# Nanobody design against a Micrococcales multi-ubiquitin domain-containing protein

The target was a multi-ubiquitin domain-containing protein from Micrococcales, possibly a single domain of it.

Target sequence: MSAEASKKPDNPSTYEIVVNGQLKEVPAATVTYASVGAIAFPEHAGNGDITFVITYRKAHEPKEGSLTEGGTVEVKHRGTVFNVTFTRRS

Starting nanobody (numbered sequentially, not by an antibody scheme): EVQLQASGGGLVQAGGSLRLSCAASRSLLSFWFMGWYRQAPGKQRELVASIIFPDSTYYPDSVKGRFAISRDNAENTVYLQMNSLKPEDTAVYYCNTRDTYNRQFWGQGTQVTVSS

This is the structural model for those sequences.
């Protein structure tokens, strides 16, 4: 098993993140405000009346902070954590 | 550039079924989001089904259990199976995809009309 296991890609094409305490996969290391918001609240995907409030930890530089509209985060292959809430735009 | 070709709409009796198709000009594996929206006259566009990479599906309560989203990666096509259709499902239906740079792509609308 060991030699064949070393040939099997562990996850070179996907990244494992935590969003509101749940494991999620994304297809690229760069994640956007809109993608993280939709992963957390699929019912609000593309809703212009909603503002997501997103913080993150254990990313690549910057290792932690806020992810705002128009911004991106470079996630690690695993272990990057997002916390997401939303408010209605005024 | 991504082109989306939506089809499969039409007139159907209440209780009937339709399957919508959305053919993409690019591999579906390049998208983190694939979804169907609908808009009736005078109403806001609303999401009725989505797939978030790799296989997370979502449906609002108004269609849950009646609508099913699926995809065929070999044909680069996203489907919406609509069962137990009601007059309130009457709307123009749009497919939407989003790539990893969060660029959105929209298909043209396809009319679904459900008569009593």
């Amino acid at each position: 098993m060991s030699a064949e296991a070393s040939k099997k890609p562990d996850n070179p094409s996907t990244y494992e993140i935590v969003v509101n305490g749940q494991l999620k996969e994304v297809p690229a290391a760069t994640v956007t405000y809109a993608s993280v918001g939709a992963i957390a609240f699929p019912e609000h995907a593309g809703n212009g009346d909603i503002t997501f409030v997103i913080t993150y930890r254990k990313a690549h530089e910057p290792k932690e902070g806020s992810l705002t509209e128009g911004g991106t985060v470079e996630v690690k292959h695993r272990g990057t954590v997002f916390n997401v809430t939303f408010t209605r735009r005024s | 550039e991504v082109q989306l070709q939506a089809s499969g709409g039409g007139l159907v009796q209440a209780g009937g079924s339709l399957r919508l198709s959305c053919a993409a000009s690019r591999s579906l594996l390049s998208f983190w989001f694939m979804g169907w929206y609908r808009q009736a006259p005078g109403k806001q566009r609303e999401l009725v089904a989505s797939i978030i990479f790799p296989d997370s599906t979502y449906y609002p309560d108004s269609v849950k259990g009646r609508f099913a989203i699926s995809r065929d990666n070999a044909e680069n096509t996203v489907y919406l199976q609509m069962n137990s259709l009601k007059p309130e499902d009457t709307a123009v239906y749009y497919c939407n995809t989003r790539d990893t740079y969060n660029r959105q792509f929209w298909g043209q609308g396809t009319q679904v009309t459900v008569s009593s």

All structures and binding effects described here were predicted by computation, not measured in a laboratory.

## 1. Leu29Arg/Asn102Asp

In the starting nanobody, Leu29 in CDR1 had no steady contact with the target, and Asn102 in CDR3 packed against the target's Thr32. Predicted affinity increased sharply, making this variant the running best.

Asp102 kept the packing and added a hydrogen bond to Thr32, while Arg29 brushed the target's Asn11 and Pro27. A carboxylate accepts hydrogen bonds well, so Asp102 was the likelier contributor, although the mutations were not tested separately.

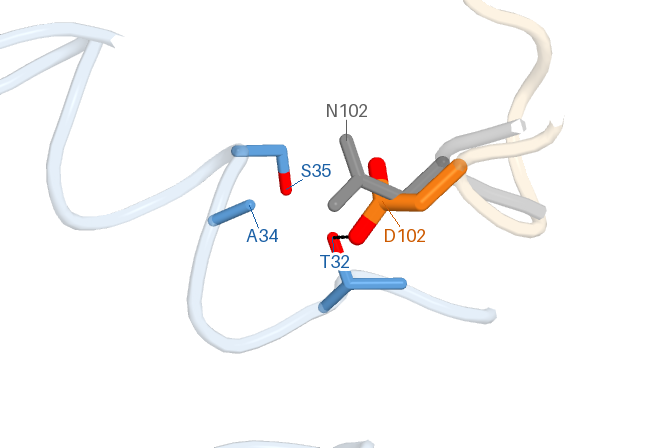
Asn102Asp beside target Thr32, Ala34 and Ser35, with the old side chain gray, the new one orange and target residues blue. In every panel, a dashed line is a polar contact in that particular model; some don't hold up in repeat predictions, and the text doesn't count them.

## 2. Phe31Leu/Tyr58Ile

Phe31 in CDR1 grazed the target's Pro27, and Tyr58 in CDR2 lay against its Pro42 and Glu43. Predicted affinity decreased relative to the running best.

Leu31 still grazed Pro27, but Ile58 reached only Pro42. Losing the Glu43 contact or the bulk of Phe31 could have been responsible.

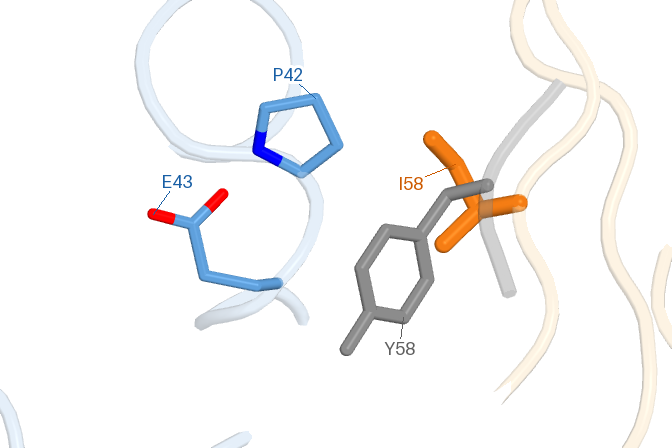
Tyr58Ile with target Pro42 and Glu43.

## 3. Arg29Val/Trp32Phe

Both mutations were in CDR1, where Arg29 lightly touched the target's Asn11 and Pro27, and Trp32 covered its Pro27 and helical Ala34, Ser35 and Ala38. The result was a large decrease in predicted affinity.

Val29 made no steady contact. Phe32 kept Ser35 and picked up Ile39, but left Pro27 and the alanines. Small target side chains leave room for a broad indole, which a phenyl ring probably could not fill, though losing Arg29 may also have mattered.

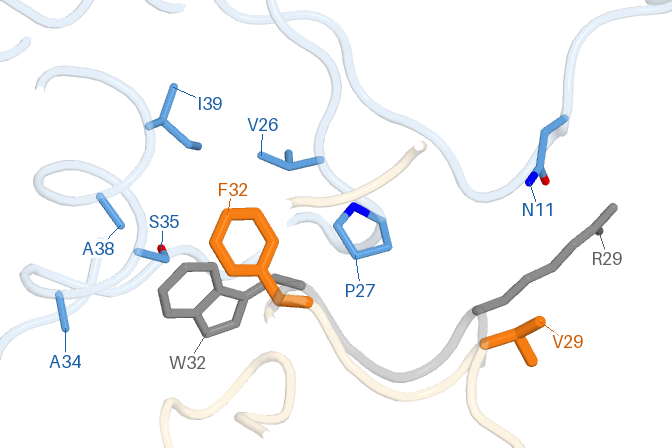
Trp32Phe and Arg29Val with target Asn11, Pro27, Ala34, Ser35, Ala38 and Ile39.

## 4. Tyr58Ile/Tyr101Val

Tyr58 rested on the target's Pro42 and Glu43, while Tyr101 in CDR3 just reached its Thr32. Predicted affinity was essentially unchanged, and the running best stood.

Ile58 again contacted only Pro42, and Val101 remained marginal. The nanobody's Trp32 also lost the target's Pro27, and its Ile52 lost Ile39. Either Ile58 was tolerated, implicating Phe31Leu in variant 2, or Val101 offset its cost.

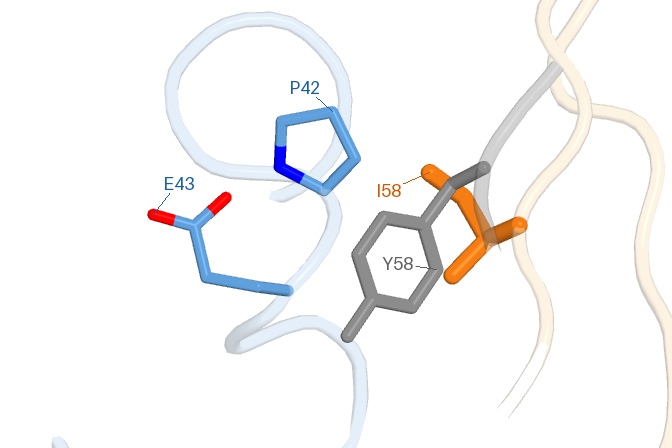
Tyr58Ile next to target Pro42 and Glu43.

## 5. Arg98Lys/Tyr101Leu

These CDR3 residues were peripheral, with Arg98 skimming the target's Ala34 and Tyr101 its Thr32. Predicted affinity increased, and the pair joined the running best.

Lys98 now skimmed the target's Gly46, and Leu101 stayed in slight contact with Thr32. Such faint contacts did not explain the gain.

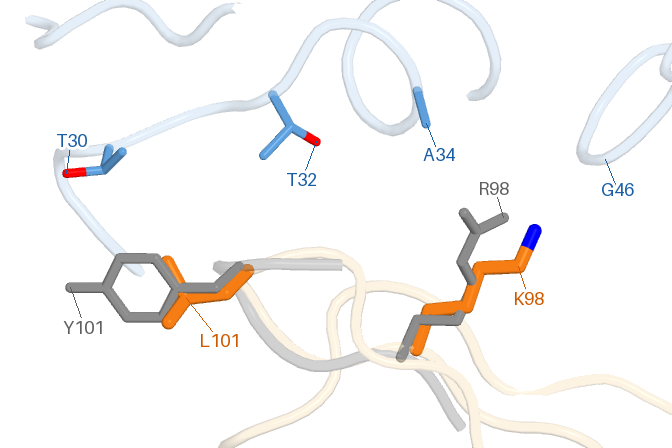
Tyr101Leu and Arg98Lys with target Thr30, Thr32, Ala34 and Gly46.

## 6. Tyr58Asn/Asp102Leu

Tyr58 contacted the target's Pro42 and Glu43, and Asp102 was hydrogen-bonded to its Thr32. With both replaced, predicted affinity decreased steeply.

Asn58 preserved both contacts. Leu102 lay against the target's Thr32 and Thr72, but its side chain could not form a hydrogen bond, and the nanobody's Thr100 lost its packing on the target's Pro27. The added hydrophobic contact probably did not repay the missing polar one.

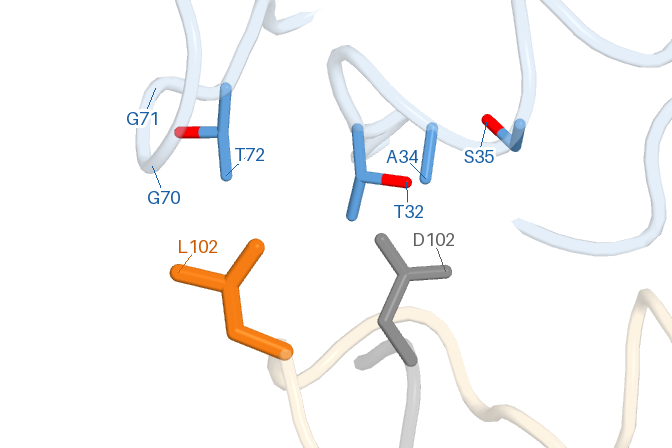
Asp102Leu with target Thr32, Ala34, Ser35 and Thr72.

## 7. Asp102Asn/Gln104Glu

This variant restored the starting residue at 102, where Asp bonded to the target's Thr32, and changed CDR3's Gln104, which had no steady contact. Predicted affinity decreased greatly.

Asn102 packed on Thr32 without the hydrogen bond, and Glu104 did not engage the target. The nanobody's Phe33 gained packing on the target's Ala45. Net charge was preserved, suggesting that the carboxylate's placement mattered more than overall charge.

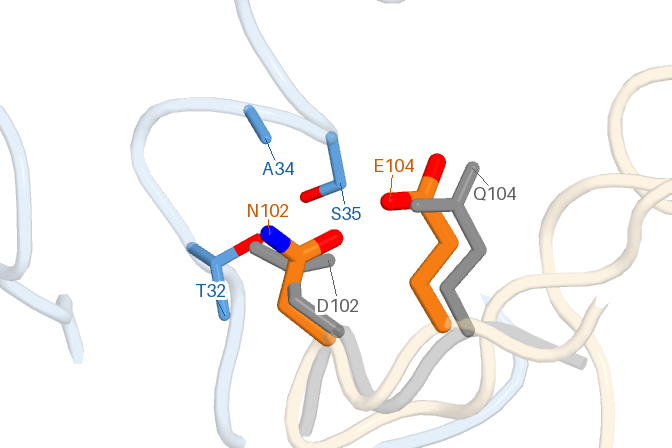
Asp102Asn and Gln104Glu with target Thr32, Ala34 and Ser35.

## 8. Tyr58Arg/Asp102Leu

Arginine replaced the tyrosine lying on the target's Pro42 and Glu43, and leucine replaced the aspartate bonded to its Thr32. A large decrease in predicted affinity followed.

The complex could not be modelled reliably, so there was no evidence that Arg58 paired with Glu43. Leu102, shared with variant 6, was a plausible cause.

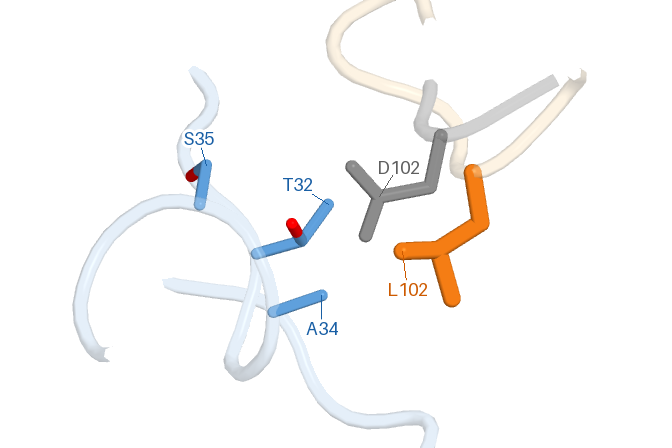
Asp102Leu near target Thr32, Ala34 and Ser35.

## 9. Phe53Ile/Lys98Thr

Phe53 in CDR2 spanned the target's Thr14, Glu25, Val26 and Pro27, whereas Lys98 only brushed its Gly46. Predicted affinity decreased substantially.

Ile53 retained Val26 and Pro27 and reached Ile39, but gave up Thr14 and Glu25. The nanobody's Pro54 also lost Glu25, and Thr98 had no steady contact. A short, branched side chain probably covered this strand and loop less well than a flat ring.

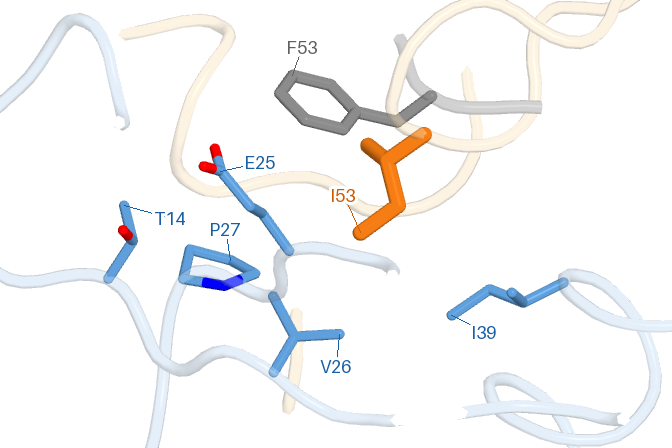
Phe53Ile with target Thr14, Glu25, Val26, Pro27 and Ile39.

## 10. Lys98Arg/Asp102Asn

Lys98, at the edge of the target's Gly46, and Asp102, bonded to its Thr32, both reverted to their starting identities. The decrease in predicted affinity was large.

Arg98 grazed the target's Ala45 and Gly46. Asn102 again packed without the hydrogen bond, and the nanobody's Thr100 came away from the target's Pro27. The resemblance to variant 7 pointed toward Asn102, though undoing Arg98Lys may have contributed.

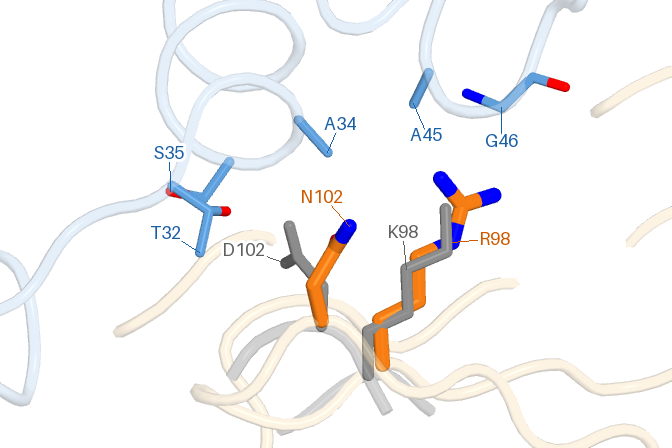
Asp102Asn and Lys98Arg with target Thr32, Ala34, Ser35, Ala45 and Gly46.

## 11. Leu101Phe/Asp102Gln

Both CDR3 residues met the target's Thr32, Leu101 faintly and Asp102 through packing and a hydrogen bond. Predicted affinity decreased by a wide margin.

Phe101 had no steady contact. Gln102 packed on the target's Thr32 and Gly70, bonding to the Gly70 backbone instead of Thr32. The nanobody's Phe33 gained packing on the target's Ala45, and framework Tyr37 bonded to that residue's backbone. However, its Ile52 lost the target's Pro42 and its Thr100 lost Pro27. The new hydrogen bonds apparently did not make up for the displaced contacts.

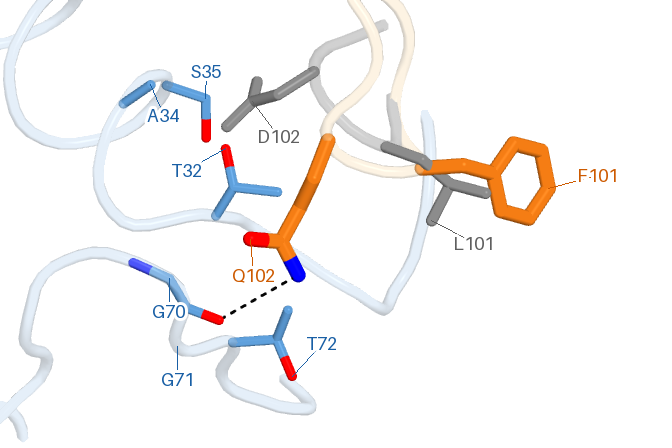
Asp102Gln and Leu101Phe with target Thr32, Gly70, Gly71 and Thr72.

## 12. Phe33Val/Phe53His

Phe33 in CDR1 made slight contact with the target's Ala45, and Phe53 covered its Thr14 and Glu25 to Pro27. This pairing greatly decreased predicted affinity.

No dependable binding geometry emerged. The smaller, more polar histidine may have suited the Val26 and Pro27 surface poorly, but an effect of Val33 could not be excluded.

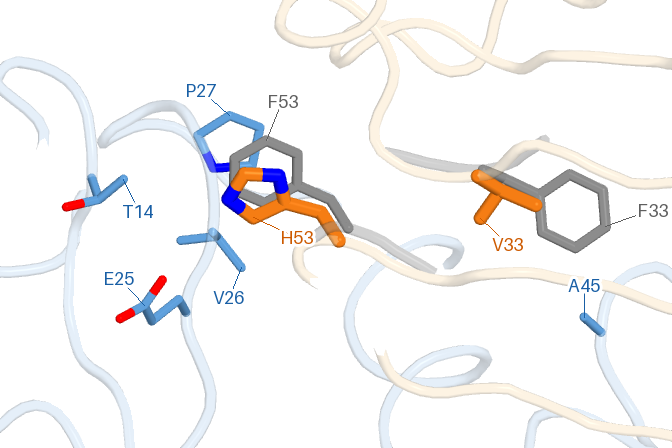
Phe53His and Phe33Val with target Thr14, Glu25, Val26, Pro27 and Ala45.

## 13. Tyr58Phe/Asp102Asn

One mutation removed the hydroxyl from the ring on the target's Pro42 and Glu43, and the other neutralized the residue bonded to its Thr32. Predicted affinity decreased sharply.

Phe58 kept tyrosine's contacts, while Asn102 once more lacked the hydrogen bond. Asn102 had now accompanied a large predicted loss with three different partners, making it the likely common cause.

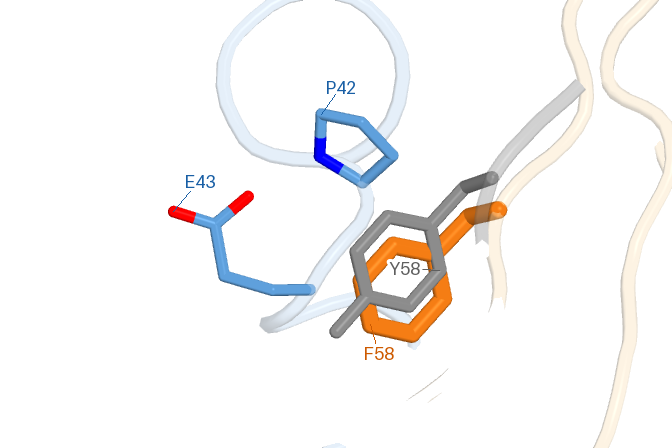
Tyr58Phe with target Pro42 and Glu43.

## 14. Phe53Ile/Pro54Leu

These CDR2 neighbours both rested on the target's Glu25, with Phe53 extending over Thr14, Val26 and Pro27. There was a large decrease in predicted affinity.

Ile53 contacted the target's Glu25, Val26 and Ile39 but missed Thr14 and Pro27, while Leu54 stayed on Glu25. As in variant 9, isoleucine seemed unable to span the patch. Removing proline may also have loosened the loop.

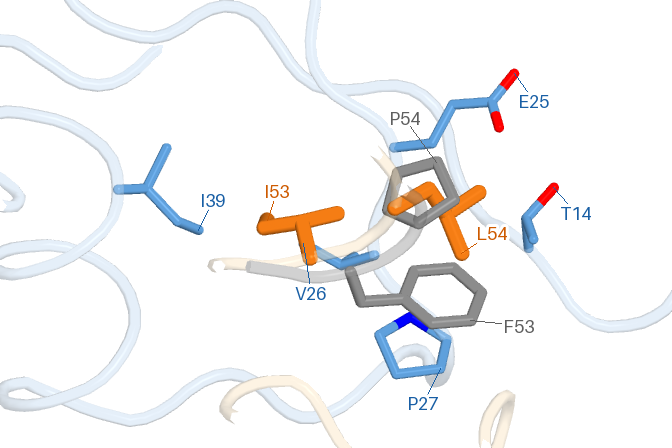
Phe53Ile and Pro54Leu with target Thr14, Glu25, Val26, Pro27 and Ile39.

## 15. Phe53Trp/Asp102Glu

Both mutations enlarged a side chain while keeping its character: the ring on the target's Thr14 and Glu25 to Pro27, and the acid bonded to its Thr32. Predicted affinity decreased greatly.

Trp53 kept phenylalanine's contacts, and Glu102 kept both the packing and the hydrogen bond. Elsewhere, the nanobody's Ile52 lost the target's Pro42 and its Thr100 lost Pro27. Extra bulk at either position may have shifted the nanobody off these neighbouring contacts.

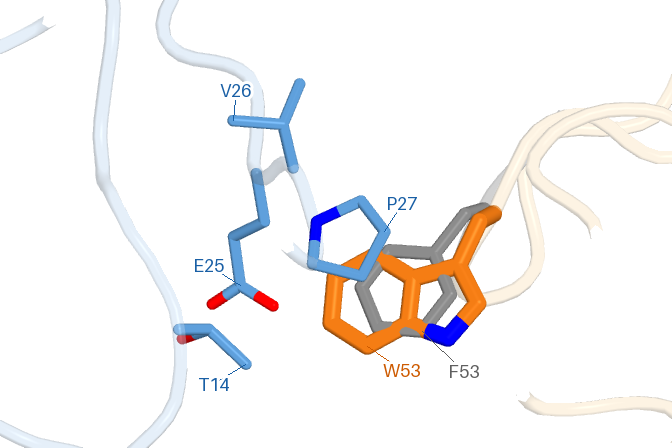
Phe53Trp with target Thr14, Glu25, Val26 and Pro27.

## 16. Ser30Asp/Ser56Thr

Neither Ser30 in CDR1 nor Ser56 in CDR2 touched the target steadily. Predicted affinity increased, and this variant became the running best.

Asp30 still had no steady contact, while Thr56 just reached the target's Pro42. Threonine's extra methyl group may have helped, but the contacts offered little explanation.

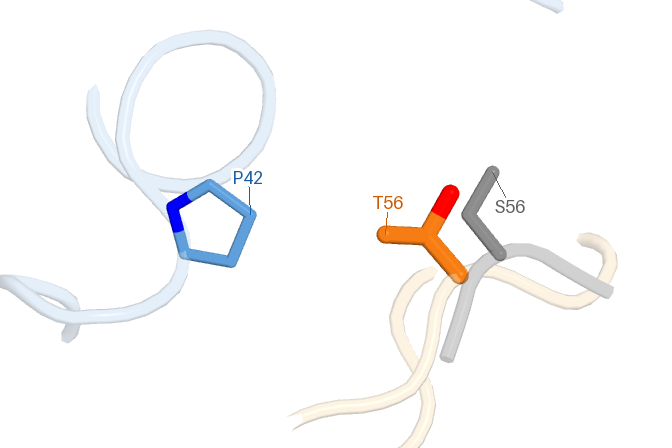
Ser56Thr with target Pro42.

## 17. Phe53Leu/Asp102Tyr

Phe53 lay across the target's Thr14 and Glu25 to Pro27, and Asp102 held its hydrogen bond to the target's Thr32. Replacing them brought a large decrease in predicted affinity.

The model gave no trustworthy placement of the nanobody. Losing the ring at 53, the short carboxylate at 102, or both would fit the earlier results.

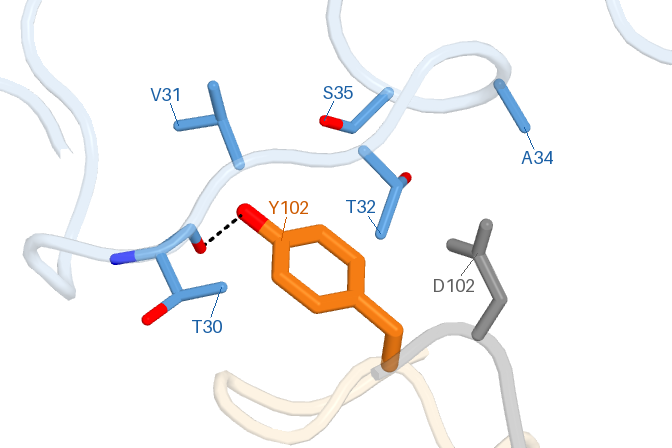
Asp102Tyr with target Thr30, Val31, Thr32, Ala34 and Ser35.

## The best design and what the target favors

Variant 16 was the best overall, carrying Leu29Arg/Ser30Asp/Ser56Thr/Arg98Lys/Tyr101Leu/Asn102Asp. Its predicted affinity was far above that of the start, and its interface was modelled with confidence.

Final sequence: EVQLQASGGGLVQAGGSLRLSCAASRSLRDFWFMGWYRQAPGKQRELVASIIFPDTTYYPDSVKGRFAISRDNAENTVYLQMNSLKPEDTAVYYCNTKDTLDRQFWGQGTQVTVSS

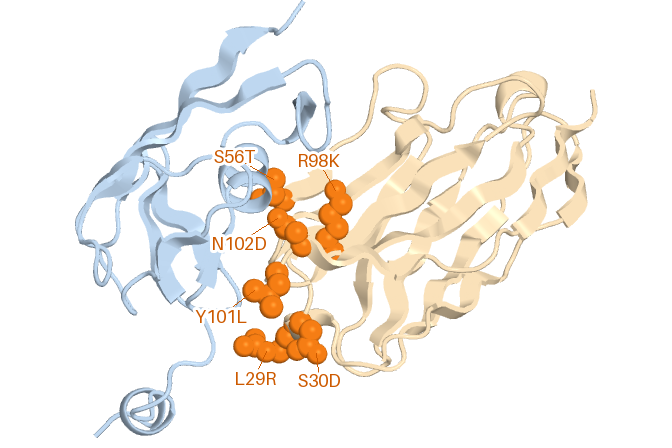
The final complex, with the target pale blue, the nanobody pale orange and side chains that differ from the start as orange spheres.

The predictions favored a short carboxylate at nanobody position 102, hydrogen-bonded to the target's Thr32. They also favored tryptophan at 32, over the target's helical Ala34, Ser35 and Ala38, and phenylalanine at 53, across its Thr14, Glu25, Val26 and Pro27. Every variant was a double mutant, so these preferences were inferred, most firmly for Asp102 and least for Trp32, which was changed only once.

Around these, the nanobody's Ile52 packed on the target's Ala38, Ile39 and Pro42, its Pro54 on Glu25, its Tyr58 on Pro42 and Glu43, and its Thr100 on Pro27 and Ala28. Position 58 appeared more forgiving, though no replacement showed an advantage. The later gains came from peripheral changes at 30, 56, 98 and 101, for unclear reasons.

The predictions argued against neutral or longer side chains at 102, a smaller ring at 32, and aliphatic, polar or bulkier replacements at 53. They also gave no support for adding new contacts at the expense of this core.